# Fitting a minibinder to a Streptomyces DUF4232 protein

A surface that mixes oily side chains, charged arginines and exposed backbone is awkward to cover, because burying its nonpolar parts also strips water from polar groups that then need new partners. This site on a DUF4232 domain-containing protein from an unclassified Streptomyces poses that problem across helix, strand and loop. All structures and binding changes here are computed predictions, not observations.

Target sequence, possibly a single domain: MRSAIAACLAVTAWGVTGHRLSFRDGRADDADRVAVGRLCRSALPGSMQLSCGSYGFGDLRYVCPAPRRDDGTCVPTSAVTVRNSGDSSAYVSWIAGPRPGVREQGREQRVSPGREVTLRPGRGRLLFDVTLRGGGDKPSSLEVVRVR

Starting 64-residue minibinder: MVLRTRARSQAEAVEKVKKVEEAVGGKVLSVHAVETEKGVYVYIFLFPDAILPEDIKEEFEEIQ

Target residues are always labelled as such, and all others belong to the binder. Initially, V31 and A33 in the binder's second strand form backbone hydrogen bonds with the target strand bearing Q49 and S51. From the first helix, Q10, V14 and V17 meet target L44, P45 and M48, respectively. Each mutant is compared with the baseline, the best design so far.

## The binder's sheet and first helix

Say we engineer V2F+H32E into the binder. Gain, loss, or no real change in predicted binding?

Result: A large loss. In the baseline, V2 on the first strand has no stable target contact, and H32 on the second only grazes target Q49, I95 and T131. The mutant cannot be placed reliably, and those faint contacts do not explain why.

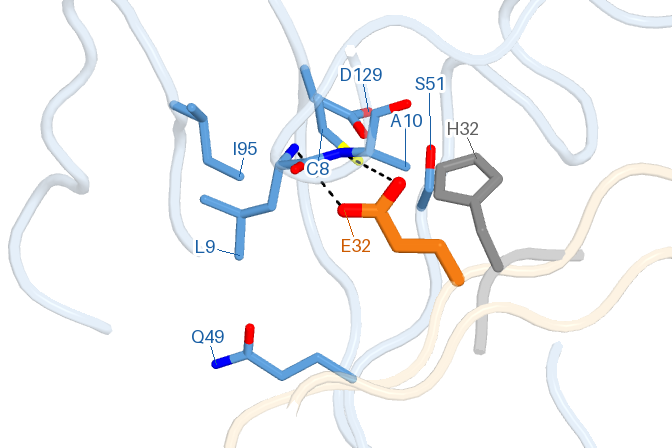
H32E near target Q49, S51 and I95, with the old side chain gray, the new one orange and target residues blue. Here and below, any dashes link polar atoms that lie close in one sampled model; the description keeps to bonds found in a majority of the models.

Good or bad for predicted binding: V14T?

Result: Good, and this mutant becomes the baseline. Threonine resembles valine in shape but carries a hydroxyl, and both rest against target P45 from the first helix. The binder shifts, bringing Y43 onto target V16. The benefit may come from this repositioning, since the local contact is unchanged.

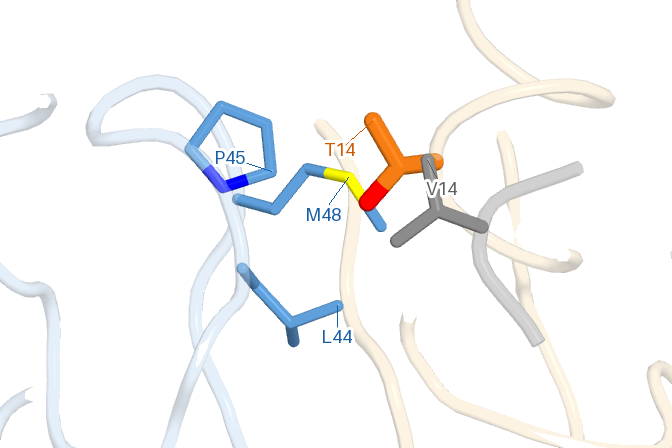
V14T beside target L44, P45 and M48.

Is Q10Y+A33P predicted to strengthen or weaken binding?

Result: Predicted to weaken it greatly, leaving no dependable binding arrangement. Helix residue Q10 normally hydrogen-bonds to the backbone of target R41, A43 and L44, while A33 pairs with target Q49 and S51. Tyrosine cannot copy glutamine's amide, and proline lacks the backbone NH used in strand pairing, so either could be responsible.

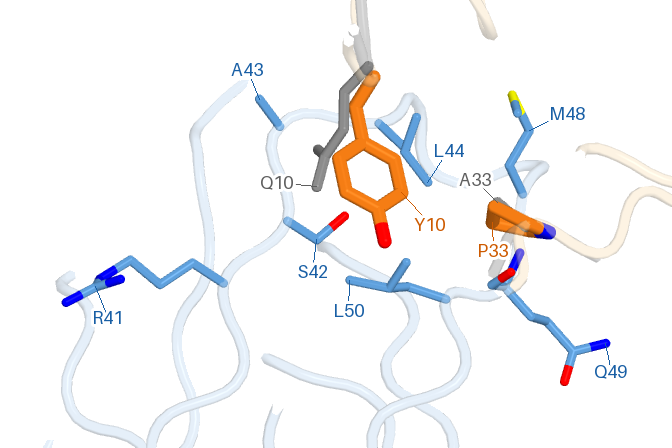
Q10Y+A33P overlaid on the baseline pose, near target R41, A43, L44 and Q49.

In predicted binding, is V31T+E37S an improvement or a regression over the baseline?

Result: A regression. T31 preserves valine's contact with target M48 and its backbone pairing with target Q49. Loop position 37 trades contact with target Y55 for a backbone hydrogen bond to target D32. The binder moves and Y43 leaves target V16, suggesting that the new bond does not repay the lost packing.

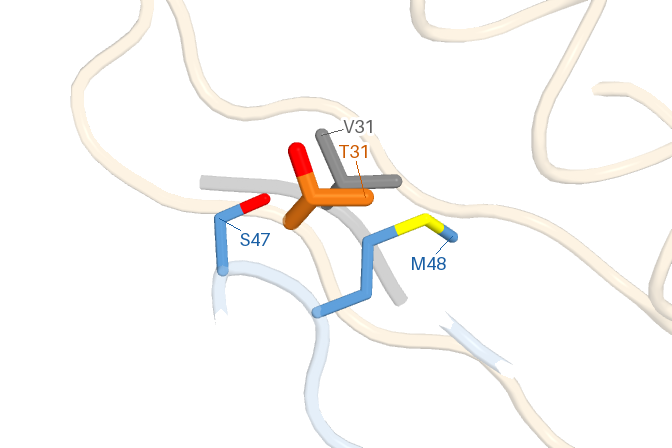
V31T beside target S47 and M48.

Say we introduce E21K+F45M. Gain, loss, or no real change in computed binding?

Result: No real change, so the baseline stays. Helix residue E21 only brushes target S47, and lysine finds no lasting partner. On the third strand, neither phenylalanine nor methionine at 45 engages the target at this stage, which may explain the tolerance, although the binder shifts and Y43 loses target V16.

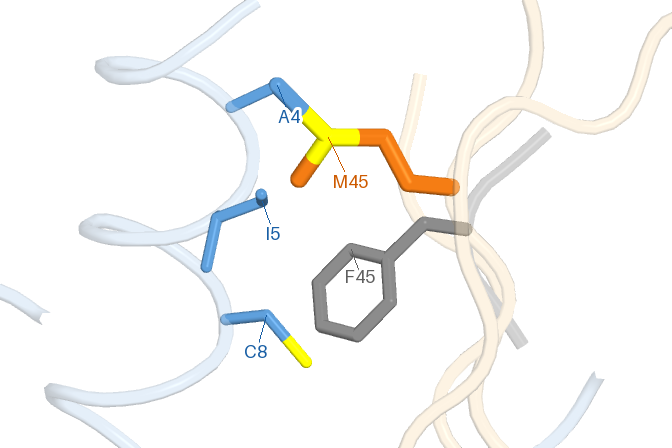
F45M with target A4, I5 and C8.

## The strands and their neighbouring loops

Good or bad for modelled binding: V2I+R4E?

Result: Good, and both substitutions join the baseline. On the first strand, I2 reaches target V16, where valine had no regular contact. R4 merely skimmed that residue, whereas E4 forms salt bridges with target R20 and R24. The binder resettles, moving Y43 from target V16 to T17 and bringing I63 against target R20, while Q10 gives up its hydrogen bond to target L44. Charge complementarity and added nonpolar contact both plausibly help, but their shares cannot be separated.

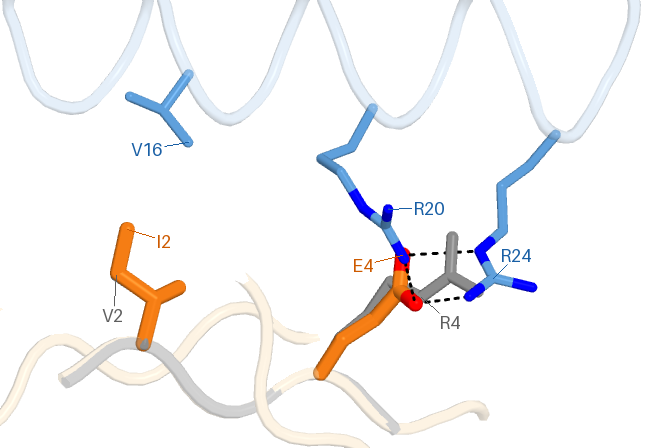
V2I+R4E near target V16, R20 and R24, with the old binder overlaid on the new pose.

Is V34I+Y41F predicted to strengthen or weaken binding?

Result: Predicted to weaken it sharply. In the baseline sheet, V34 touches target L21 and S51, and Y41 lies against target L21 and R24. The mutant adds just a methylene and removes a hydroxyl, yet has no convincing placement. A tight fit around target L21 is one possible reason.

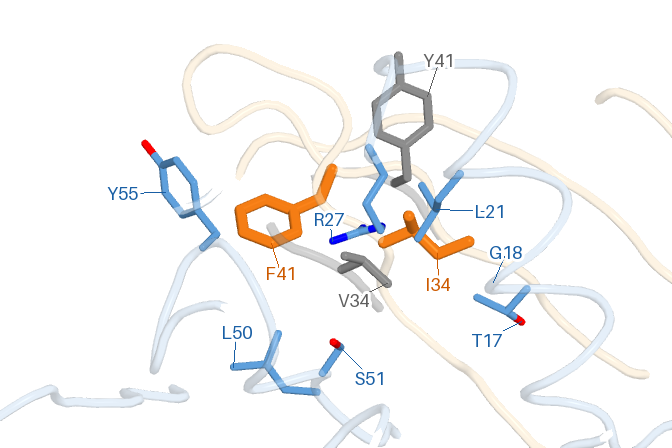
V34I+Y41F overlaid on the baseline pose, near target L21, S51 and Y55.

For expected binding, is E35R+K38E an improvement or a regression?

Result: A large regression, with the binder's position left uncertain. E35 on the second strand normally contacts target Y55, and loop residue K38 lightly touches target R24 and D25. Reversing both charges may upset local electrostatics, but these contacts do not account for so large an effect.

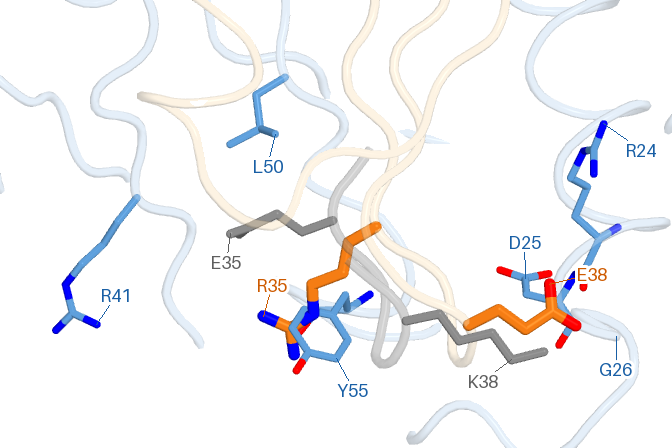
E35R+K38E overlaid on the baseline pose, near target R24, D25 and Y55.

Say we build in I2W+I63L. Gain, loss, or no real change in predicted binding?

Result: A loss. Tryptophan does not keep the first strand's contact with target V16, and position 63, near the binder's end, leaves target R20 and only grazes target S22. As the binder shifts, E4 loses its salt bridge to target R20, H32 leaves target W14, and V34 leaves target L21. Shape appears to matter here beyond hydrophobicity alone.

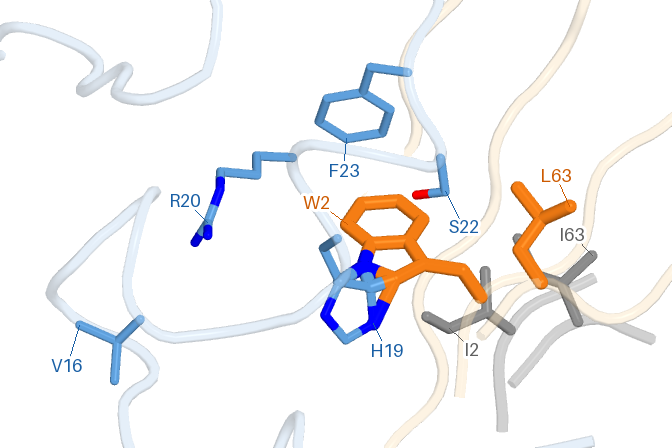
I2W+I63L near target V16, R20 and S22.

## The paired strand and its surroundings

Good or bad for computed binding: E21N+H32F?

Result: Very bad, and no trustworthy pose emerges. E21 has only a marginal contact with target S47, but H32 now sits against target A13 and W14. Phenylalanine keeps an aromatic ring while discarding histidine's hydrogen-bonding nitrogens. That makes it the likelier cause, though E21N may contribute.

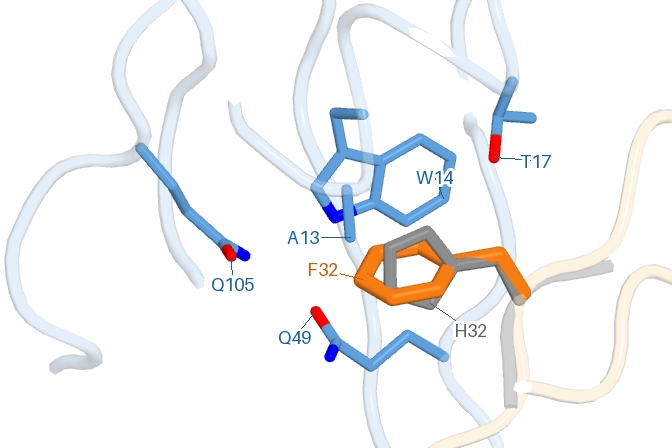
H32F overlaid on the baseline pose, near target A13, W14 and Q49.

Is E4R+H32K predicted to strengthen or weaken binding?

Result: Predicted to weaken it severely, with no reliable docking. E4R puts a positive charge where glutamate pairs with target R20 and R24, and H32K replaces the ring against target A13 and W14 with a flexible, charged chain. Repulsion is plausible, but earlier designs dock with R4, so H32K probably contributes.

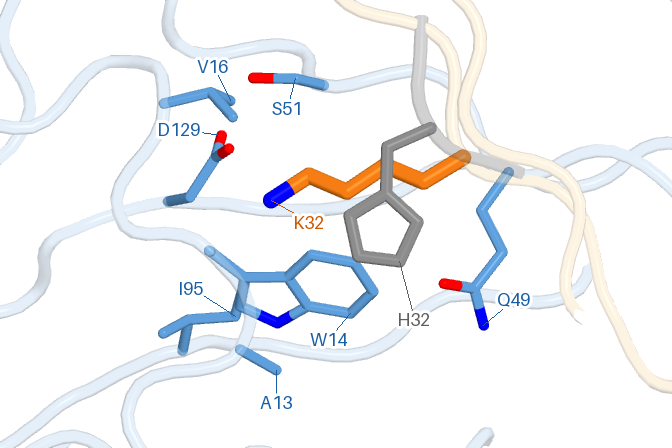
H32K near target A13, W14, Q49 and S51.

In modelled binding, is T36S+I63D an improvement or a regression?

Result: A steep regression, without a well-defined complex. T36 on the second strand scarcely reaches target D25 and Y55, while I63 leans on target R20. Aspartate might seem a natural partner for arginine, but arginine also has a nonpolar stem, which isoleucine may suit better. The effect of T36S is not separable.

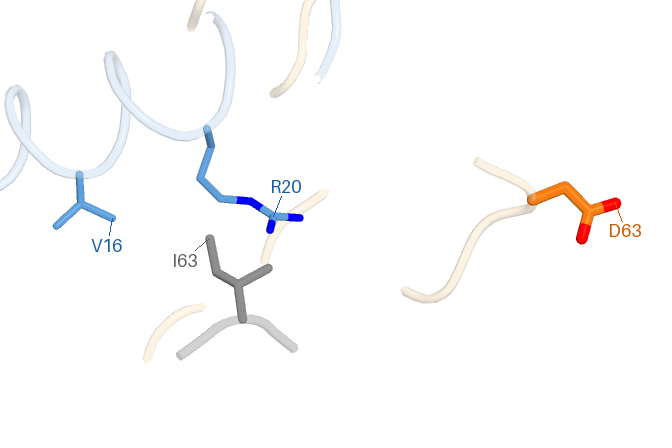
I63D overlaid on the baseline pose, beside target V16 and R20.

Say we make Q10L+A33L. Gain, loss, or no real change in expected binding?

Result: A large loss, and the mutant finds no clear seat. Leucine cannot reproduce the side-chain hydrogen bonds from Q10 to the backbone of target R41 and A43. At 33 it could still pair with target Q49 and S51 through its backbone, but its bulk may crowd the interface.

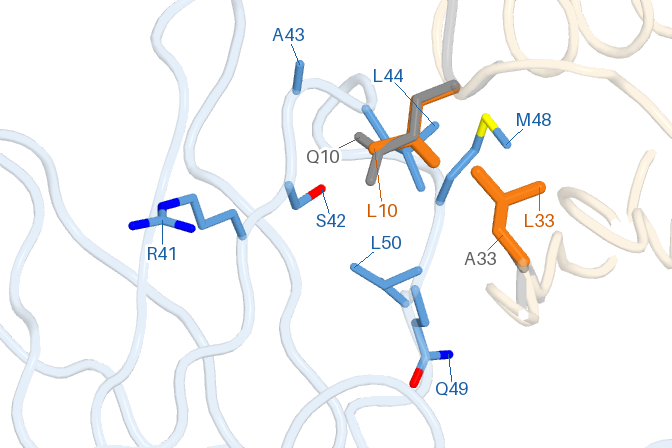
Q10L+A33L overlaid on the baseline pose, near target R41, A43, M48 and Q49.

## Contacts with the target's helical face, strand and loop

Good or bad for predicted binding: E21D+F45L?

Result: Very bad, with no credible placement. E21 remains at the fringe of target S47, but F45 now touches target A13, unlike when the mutant containing F45M was tolerated. Leucine may fail to fill the ring's space, although shortening the helix residue to aspartate could also matter.

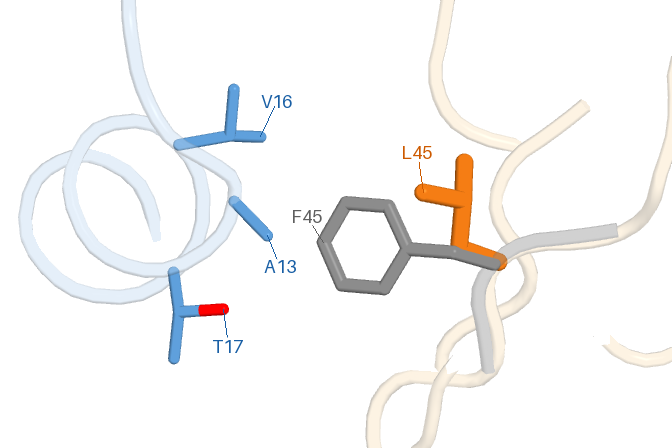
F45L overlaid on the baseline pose, near target A13, V16 and T17.

Is S30L+I44V predicted to strengthen or weaken binding?

Result: Predicted to strengthen it, and both substitutions are carried forward. On the second strand, serine hardly reaches target A13, whereas leucine lies against target W14 and Q49. H32 gains a hydrogen bond to target Q49 and contact with target S51, and I2 adds target A13. Position 44 on the third strand has no lasting target contact either way. Leucine's larger nonpolar surface is the more direct explanation, but an indirect effect of I44V remains possible.

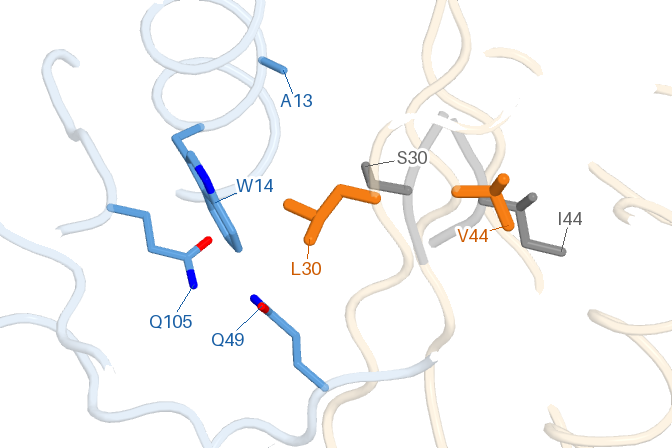
S30L+I44V with target A13, W14, Q49 and Q105.

In computed binding, is Y43S+F45Y an improvement or a regression?

Result: A major regression. These third-strand rings cover the target's helical face, Y43 at target T17 and L21, and F45 at target A13, W14 and T17. Neither replacement holds a contact. The binder moves, separating I2 from target V16, E4 from target R24, and E21 from its hydrogen-bond partner, target S47. Serine is probably too small, and the added hydroxyl at 45 may be hard to bury.

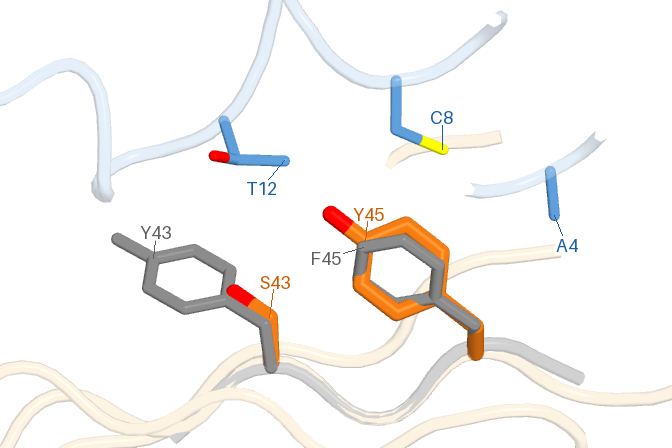
Y43S+F45Y near target A4, C8 and T12, with the old binder overlaid on the new pose.

Say we engineer H32S alone. Gain, loss, or no real change in predicted binding?

Result: A large loss. Histidine fits among target W14, Q49 and S51 and hydrogen-bonds to that glutamine. With serine, the binder cannot be positioned with any certainty. This substitution isolates position 32 and suggests that a small polar group cannot replace the ring's reach and surface.

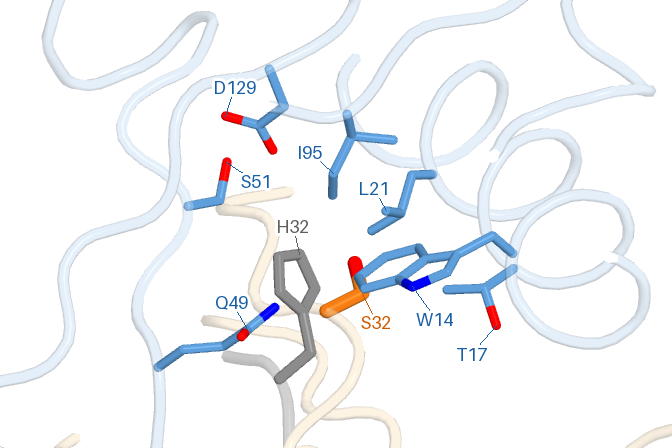
H32S overlaid on the baseline pose, near target W14, Q49 and S51.

Good or bad for modelled binding: T14V?

Result: Neither good nor bad, so the baseline keeps T14. Both residues touch target P45. Contacts of I2 with target V16, E21 with target S47 and F47 with target L9 disappear at no clear cost. Threonine's earlier advantage therefore seems to depend on the rest of the interface.

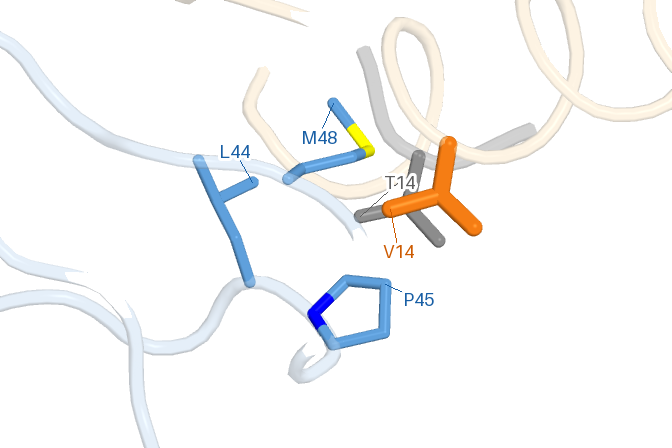
T14V beside target L44, P45 and M48.

Is H32K+I63V predicted to strengthen or weaken binding?

Result: Predicted to weaken it greatly, leaving the pose unresolved. Lysine removes the ring that meets target W14, Q49 and S51, and valine shortens the side chain against target R20. Given the outcome of H32S, losing histidine could be enough, though I63V is not tested alone.

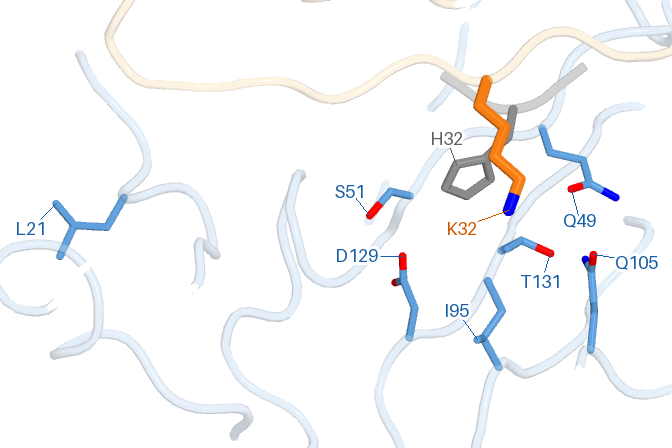
H32K near target Q49, S51, I95 and D129.

## The whole interface

The best design carries V2I+R4E+V14T+S30L+I44V. It is predicted to bind far better than the starting design, and its interface is modelled with confidence.

Final sequence: MILETRARSQAEATEKVKKVEEAVGGKVLLVHAVETEKGVYVYVFLFPDAILPEDIKEEFEEIQ

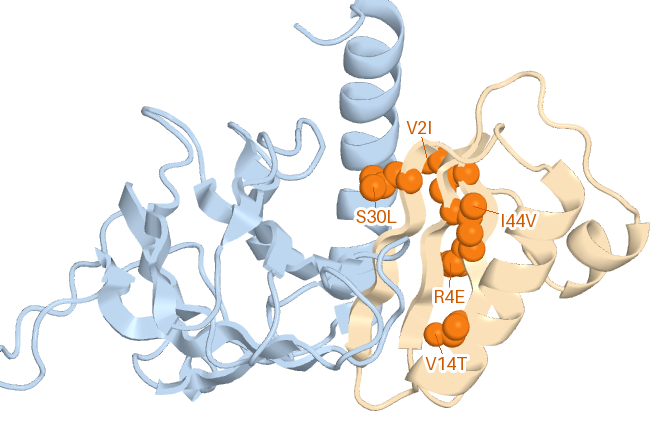
The final complex, with the target pale blue, the binder pale orange and side chains that differ from the start as orange spheres.

The predictions favor a binder that pairs with the target strand while covering the neighbouring helical face. V31 and A33 supply the backbone pairing, and nonpolar L30 and V34 reach target W14 and L21, respectively. Histidine at 32 combines a ring with hydrogen bonding. Every mutant replacing it with glutamate, phenylalanine, lysine or serine fares far worse, though only serine is tested alone.

On the helical face, the favored pattern is isoleucine at 2 and aromatic rings at 41, 43 and 45, with an acid at 4 for target R20 and R24 and isoleucine at 63 alongside target R20. At the target loop, it is glutamine at 10 to bond with the backbone and a compact branched residue at 14, where threonine and valine ultimately perform alike.

The predictions disfavor mutants with proline or extra bulk at 33, tryptophan at 2, a positive charge at 4, no amide at 10, or replacements for I63 or the engaged third-strand rings. These cautions come from paired substitutions, so each is less certain than the case for keeping H32.